Scientist: The target is subunit D of a V-type ATP synthase from Bacillota, and the binder is a 65-residue minibinder.

Target sequence: MAIKVTPTKANLIASKNALVLAEKGYDLLDKKRTVLIKEMMDLNKNAKVLQDEIEEKFEKSYSELVMATISMGALSLKDMGESAPFERDYEIISRSVMGLELPKIKYEKPSARADYSLHQSNAAFDRARINIAEILPVIYELAEIETSVFRLANEIKKTAKRANALDKIQIPKYKHIIREIEDILAEKEREDFFRLKKVKNKKNKKNKENKENKENKENK

Starting binder: MSHGGSSIEQQERDLLEFIIEDLEEQAEGNPEAEEIVEILKKMLKDGDSVDAIMIYINKAIKILQ

Here is the predicted structure of the unmutated complex.
């Protein structure tokens, strides 16, 4: 790897700082990635549980709807379904995992109110409406998980790409630059020491010669 | 007086900005950490030494653990 940085003490300090910062940044990204992966795995487990619950409750609700159709007739049941209120009692808020905002659906239990004539309803229809009302919050939770997994997967990919650049490219680069500059400055310092020692020895020799000459003159 | 404009010094600043931004995201909802992150932003703007900034980075990490 060719050095592209001028070998000065200022650049050595900057390179050492960059290395320390890059290593800290890598550590933060590695910890973030680990937490995000664990969160995603936990969400996938929860999604499986919720999918099984939806399948069970839906099969039960469909069975009750068939019984209601037999008892009431398809036309009467269709009229009641079309007149039923369509309400959305939910709120989308945020929660945070390692700085990533994930959706959280705050859901109030829907009212399974009978807005149809009680003369036309039967137990199977009422049970079907109650079962469907119980499924709705599970569907919302599953949608929340799906969106969260998507956002987590994207953030994990981004985090991994940046961590890999630090680990495989930037950190080795700074280590190499530091070593190269240290070697160059150490060689220059040794050269300066030899030069300084040579000047000092010449100065001491001159002082000694001057002292000897002065002493010889005074002894006359 | 004039430091040579090296890409290393810009990389140092970029890394500092990255770390502080990441800590700001993690500090949301934690008043103690938010205060330290604001100090970090000011230190970066004022051009404080990396050693001084690193002390506060480590403080923020410790709080967020």
């Amino acid at each position: 790897m060719a050095i592209k940085v001028t070998p000065t003490k200022a650049n050595l300090i900057a390179s050492k700082n960059a290395l320390v910062l890059a290593e800290k940044g890598y550590d933060l990204l590695d910890k973030k990635r680990t937490v995000l992966i664990k969160e995603m795995m936990d969400l996938n487990k929860n999604a499986k549980v919720l999918q099984d619950e939806i399948e069970e409750k839906f099969e039960k609700s469909y069975s009750e709807l068939v019984m209601a159709t037999i008892s009431m007739g398809a036309l009467s049941l269709k009229d009641m379904g079309e007149s039923a209120p369509f309400e959305r009692d939910y709120e989308i808020i945020s929660r945070s995992v390692m700085g990533l905002e994930l959706p959280k659906i705050k859901y109030e239990k829907p009212s399974a109110r009978a807005d149809y004539s009680l003369h036309q309803s039967n137990a199977a229809f009422d049970r079907a409406r109650i079962n469907i009302a119980e499924i709705l919050p599970v569907i919302y939770e599953l949608a929340e998980i799906e969106t969260s997994v998507f956002r987590l997967a994207n953030e994990i990919k981004k985090t991994a790409k940046r961590a890999n650049a630090l680990d495989k490219i930037q950190i080795p680069k700074y280590k190499h630059i530091i070593r190269e500059i240290e070697d160059i400055l150490a060689e220059k310092e040794r050269e300066d020491f030899f030069r300084l020692k040579k000047v000092k020895n010449k100065k001491n020799k001159k002082n000694k010669e001057n002292k000897e000459n002065k002493e010889n003159k005074e002894n006359k | 007086m004039s430091h040579g404009g090296s890409s290393i010094e810009q990389q140092e600043r970029d890394l500092l900005e990255f770390i502080i931004e990441d800590l700001e995201e993690q500090a949301e909802g934690n008043p103690e950490a938010e205060e330290i992150v604001e100090i970090l932003k000011k230190m970066l703007k004022d051009g404080d030494s990396v050693d001084a900034i690193m002390i506060y980075i480590n403080k923020a990490i410790k709080i967020l653990q």

Where do they meet?

Colleague: At a mostly helical site. Target Ala14, Ala18, Leu21 and Leu28 offer nonpolar surface, bordered by Lys24, Lys31, Lys32, Arg162, Lys173 and Tyr174. The binder covers it with its first and third helices. All structures and outcomes here are computed predictions, untested by experiment. Each candidate is built on and compared with the reference, the best design so far.

Scientist: Does I8F+V50Q gain or lose affinity against the start?

Colleague: It is predicted to lose a great deal. Binder Ile8, in the first helix, nestles among target Val5, Ala14, Ser15 and Tyr174, while Val50, in the third, meets target Asn17 and Leu21. The candidate cannot be placed reliably. Crowding by phenylalanine is plausible, but either swap could be responsible.

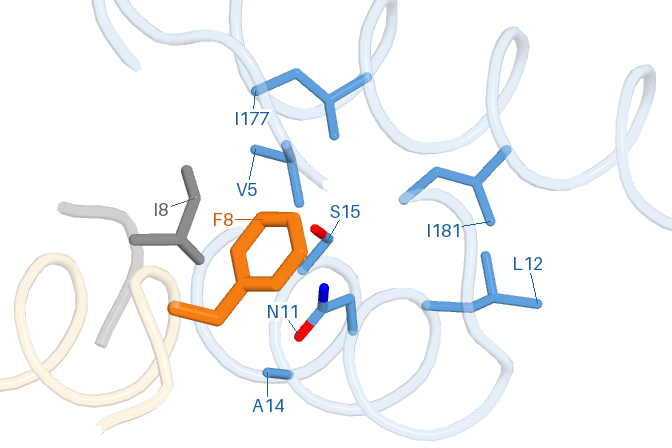
I8F near target Val5, Ala14 and Ser15, with the old side chain gray, the new one orange and target residues blue. Each close-up shows one of several predicted models, with close polar atoms joined by dashes; some don't hold up in repeat predictions, and the text doesn't count them.

Scientist: What happens to binding with Q11L?

Colleague: It is predicted to deteriorate sharply. Binder Gln11 hydrogen-bonds to target Lys173 and Tyr174. Leucine's side chain can make neither bond, which may be why no dependable complex emerges.

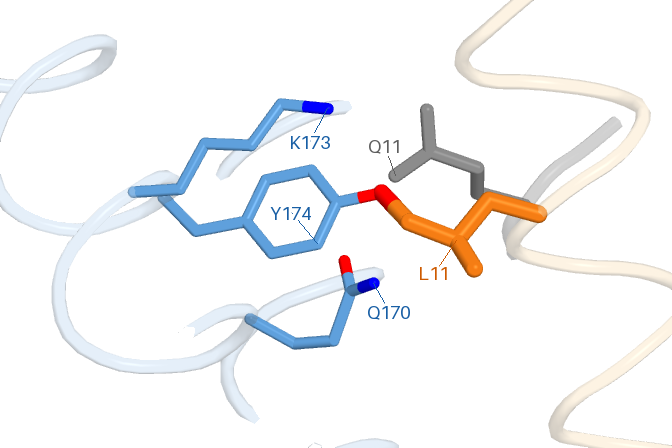
Q11L beside target Gln170, Lys173 and Tyr174.

Scientist: Should I worry about Q26I+E28I?

Colleague: Yes, binding is predicted to worsen. At binder position 26, isoleucine keeps glutamine's contact with target Met98 and adds Leu28 and Lys32. In the following loop, replacing Glu28 removes a like charge near target Glu101, and a backbone hydrogen bond to Ser96 appears. That looks favorable locally, so the cost may lie elsewhere: binder Ile19 loses target Lys24 and Leu28, and binder Asp22 trades Lys32 for Arg162.

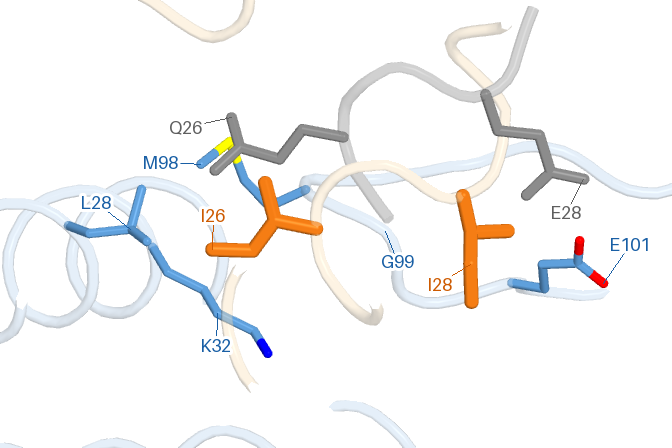
Q26I+E28I with target Leu28, Lys32, Met98 and Glu101.

Scientist: Weaker or stronger with L15I+F18H?

Colleague: Far weaker, by prediction. Binder Leu15 sits among target Ala18, Leu21, Ala22 and Tyr174, and binder Phe18 lies against Gly25, Leu29 and Arg162. With one side chain branching nearer the backbone and the other more polar, the binder's position becomes uncertain. The two effects can't be separated.

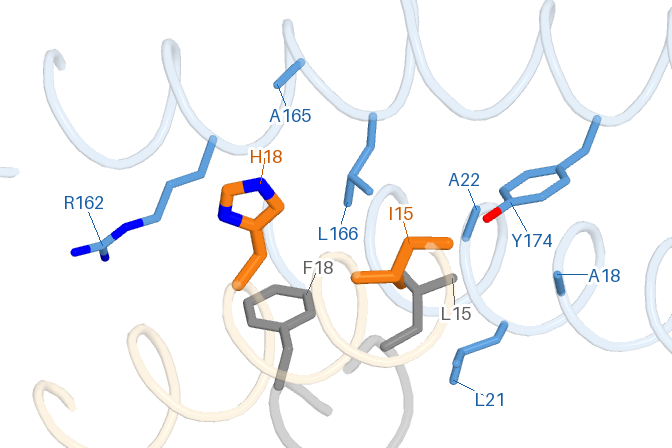
L15I+F18H near target Ala18, Leu21, Arg162 and Tyr174.

Scientist: Which way does binding move with L15M?

Colleague: Steeply downward in the prediction, with no trustworthy placement. Methionine is also nonpolar, but longer and more flexible, so the hollow by target Ala18 and Ala22 seems to need leucine's shape.

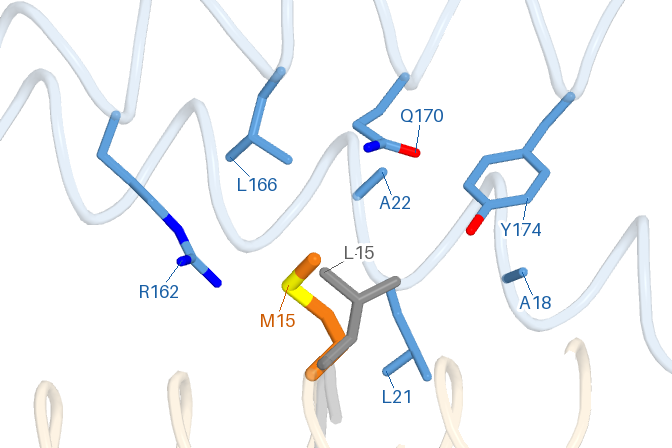
L15M among target Ala18, Leu21, Ala22 and Tyr174.

Scientist: Does M54F gain or lose affinity?

Colleague: It is expected to lose heavily. Binder Met54, in the third helix, rests against target Lys24. A rigid ring may not fit where methionine can bend, though the candidate's complex is too uncertain to show this. The start remains the reference.

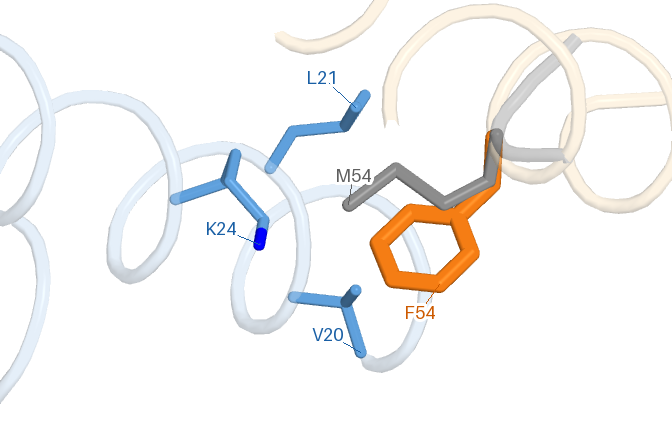
M54F, laid onto the earlier design's pose, beside target Val20, Leu21 and Lys24.

Scientist: What happens when the binder carries F18E+V50S?

Colleague: Predicted binding improves, making this the reference. Both positions give up their packing: Glu18 only grazes target Arg162, and Ser50 only grazes target Asn17. Elsewhere, binder Glu12 gains a hydrogen bond to Asn17, Asp22 moves its salt bridge from target Lys32 to Arg162, and Leu23 replaces Ile61 against target Leu28. An acid may suit the arginine's surroundings, but this pair alone credits neither swap.

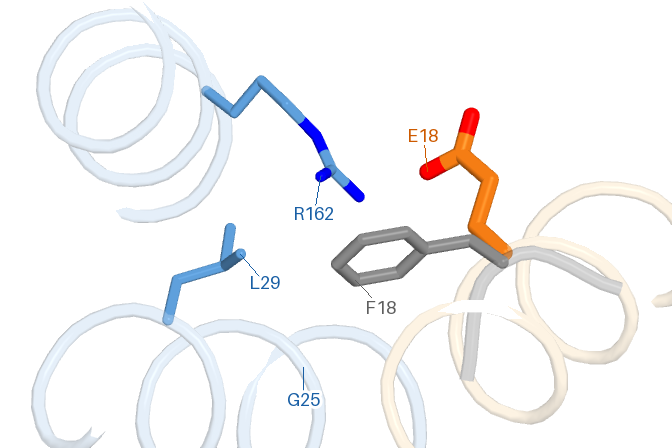
F18E with target Gly25, Leu29 and Arg162.

Scientist: Is Q11M+D22A cause for concern?

Colleague: Yes, binding is predicted to be far worse. Binder Met11 touches target Ile3 and Tyr174 but lacks glutamine's hydrogen bonds. Ala22 meets target Leu28 and gives up the Arg162 salt bridge, which passes to binder Glu18. Binder Glu12 also loses target Asn17. The new contacts apparently don't repay the lost polar ones.

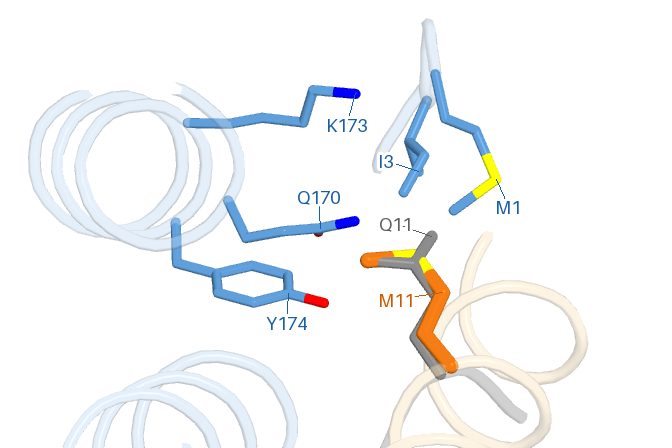
Q11M near target Ile3, Lys173 and Tyr174.

Scientist: Weaker or stronger with I19V?

Colleague: Stronger, as modelled, and the swap is carried forward. Binder Ile19 touches target Leu21 and Gly25, whereas valine touches only Leu21. A smaller side chain may let the helices settle together, but the contacts alone don't explain the gain.

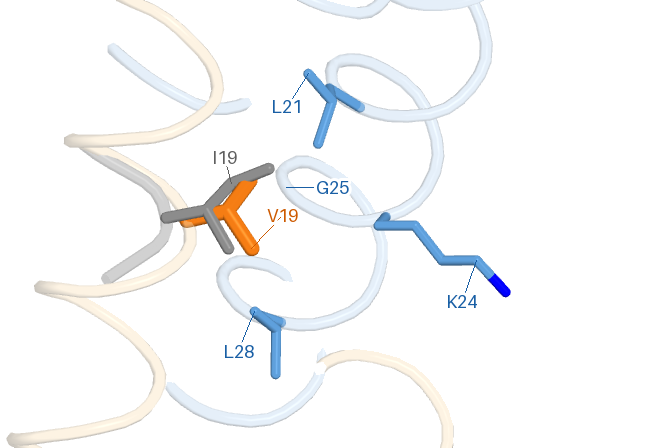
I19V facing target Leu21, Lys24, Gly25 and Leu28.

Scientist: In which direction does L16A take binding?

Colleague: Upward in the prediction, so it joins the reference. Alanine keeps the contact that binder Leu16 makes with target Leu21. It also favors helices, and leucine's extra bulk may simply be in the way.

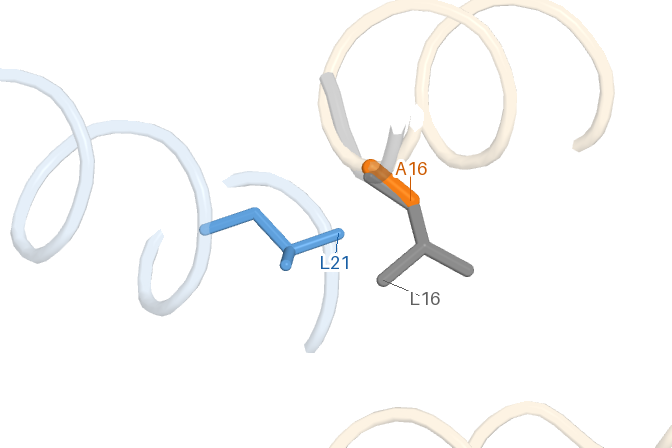
L16A beside target Leu21.

Scientist: Does E9D gain or lose affinity?

Colleague: Neither is predicted, so the reference keeps Glu9. Both acids merely brush target Ala14, and shortening so peripheral a side chain seems to matter little.

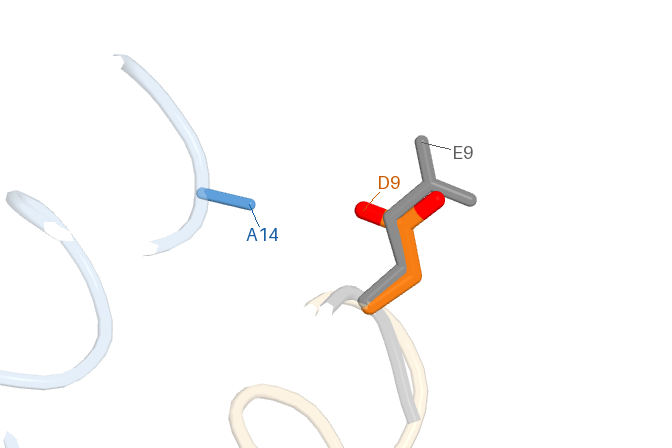
E9D near target Ala14.

Scientist: What happens with E21D+N58D?

Colleague: Predicted binding stays level, and neither swap is kept. Binder position 21 has no lasting target contact with either acid. At 58, a hydrogen bond to target Lys24 becomes a salt bridge, and binder Met54 also reaches that lysine. The cost of drawing charges out of water may cancel the attraction.

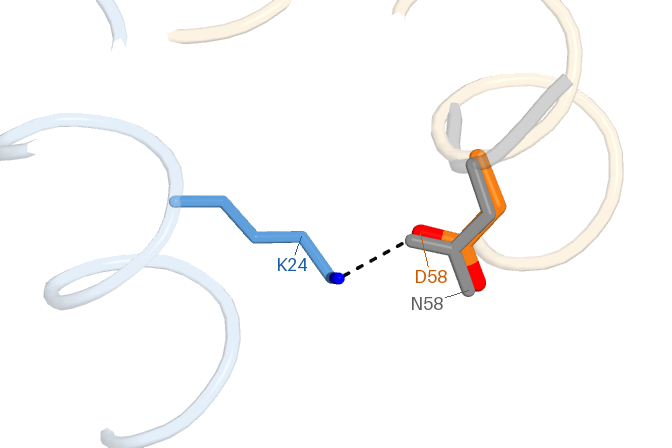
N58D beside target Lys24.

Scientist: Should I worry about I8M+Q11E?

Colleague: No, computed binding is about the same, and the reference stands. Binder Met8 keeps isoleucine's contacts, adding target Tyr174 and a backbone hydrogen bond to Asn11. Binder Glu11 still hydrogen-bonds to Tyr174 and forms a salt bridge with target Lys173. Unlike leucine or methionine, it preserves polar links to both, which may explain the tolerance.

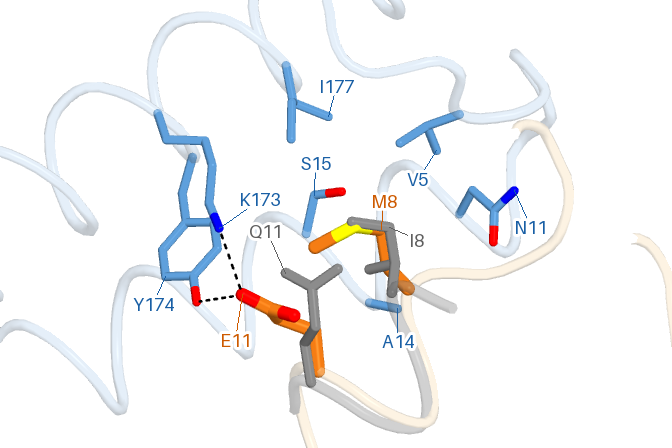
I8M+Q11E with target Val5, Asn11, Lys173 and Tyr174.

Scientist: Weaker or stronger with L64E+Q65P?

Colleague: Much weaker, by prediction, with no convincing docking. At the binder's end, Leu64 makes a backbone hydrogen bond to target Lys31, which Gln65 just skims. Proline could distort that backbone, or glutamate could unsettle the third helix's packing.

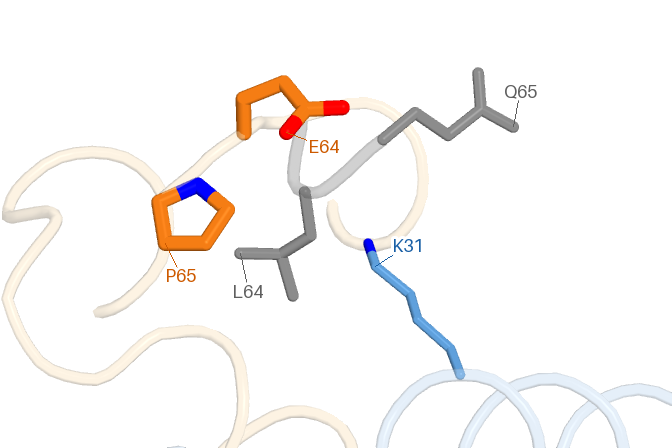
L64E+Q65P, laid onto the earlier design's pose, near target Lys31.

Scientist: Which way does binding go with E12F+Q26Y?

Colleague: Far downward, as computed. In the reference, binder Glu12 hydrogen-bonds to target Asn17, while Gln26 bonds to target Leu28's backbone and touches Met98. The candidate sits differently, with Phe12 on target Leu21, Lys24 and Leu28, and Tyr26 on target Lys38 and Glu39. The replaced polar residues may help hold the helix in register.

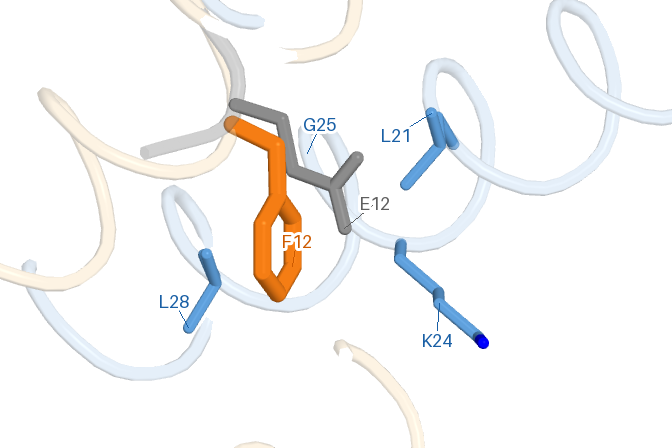
E12F, with the old binder laid onto the new pose, near target Leu21, Lys24 and Leu28.

Scientist: Does S50V gain or lose affinity?

Colleague: Neither, in the prediction, so Ser50 stays. Serine skims target Asn17, and valine skims both Asn17 and Leu21. Binder Asp51 and Met54 also reach Asn17, to no evident benefit. This suggests that F18E drives the gain from F18E+V50S, although the background now differs.

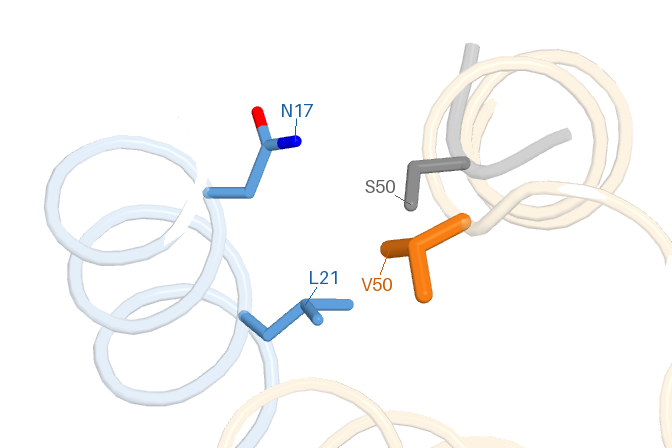
S50V beside target Asn17 and Leu21.

Scientist: Which design ranks best overall?

Colleague: The one carrying L16A+F18E+I19V+V50S. It is predicted to bind far better than the start, with a confidently modelled interface.

Its sequence: MSHGGSSIEQQERDLAEEVIEDLEEQAEGNPEAEEIVEILKKMLKDGDSSDAIMIYINKAIKILQ

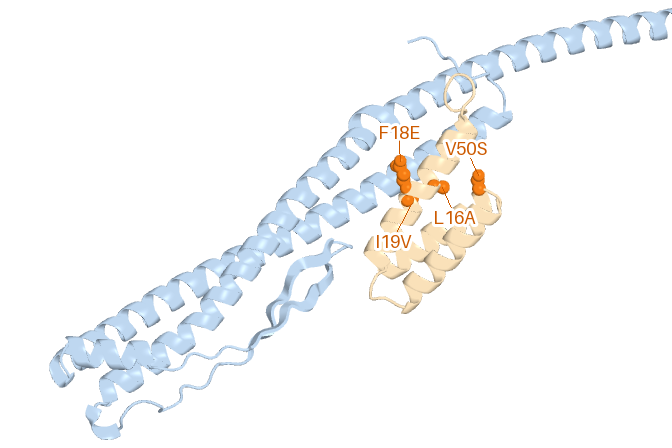
The final complex, with the target pale blue, the binder pale orange and side chains that differ from the start as orange spheres.

Scientist: So what does this target want from a binder?

Colleague: The predictions favor a first helix anchored by Leu15, with isoleucine or methionine at 8, and glutamine or glutamate at 11 to engage target Lys173 and Tyr174. They favor small nonpolar residues at 16 and 19 against target Leu21, and probably glutamate over phenylalanine at 18.

Around that core, binder Glu12, Asp22, Glu25 and Gln26 make polar links to target Asn17, Arg162, Lys32 and the Leu28 backbone, respectively. The third helix supplies flexible Met54 against target Val20 and Leu21, and a polar partner at 58 for Lys24.

The predictions argue against a nonpolar residue at 11, reshaping Leu15, or a ring at 54. Less certainly, because those swaps come in pairs, they disfavor rings at 8, 12 and 26 and disturbing the binder's last two residues. Extra contacts alone don't reliably improve predicted binding.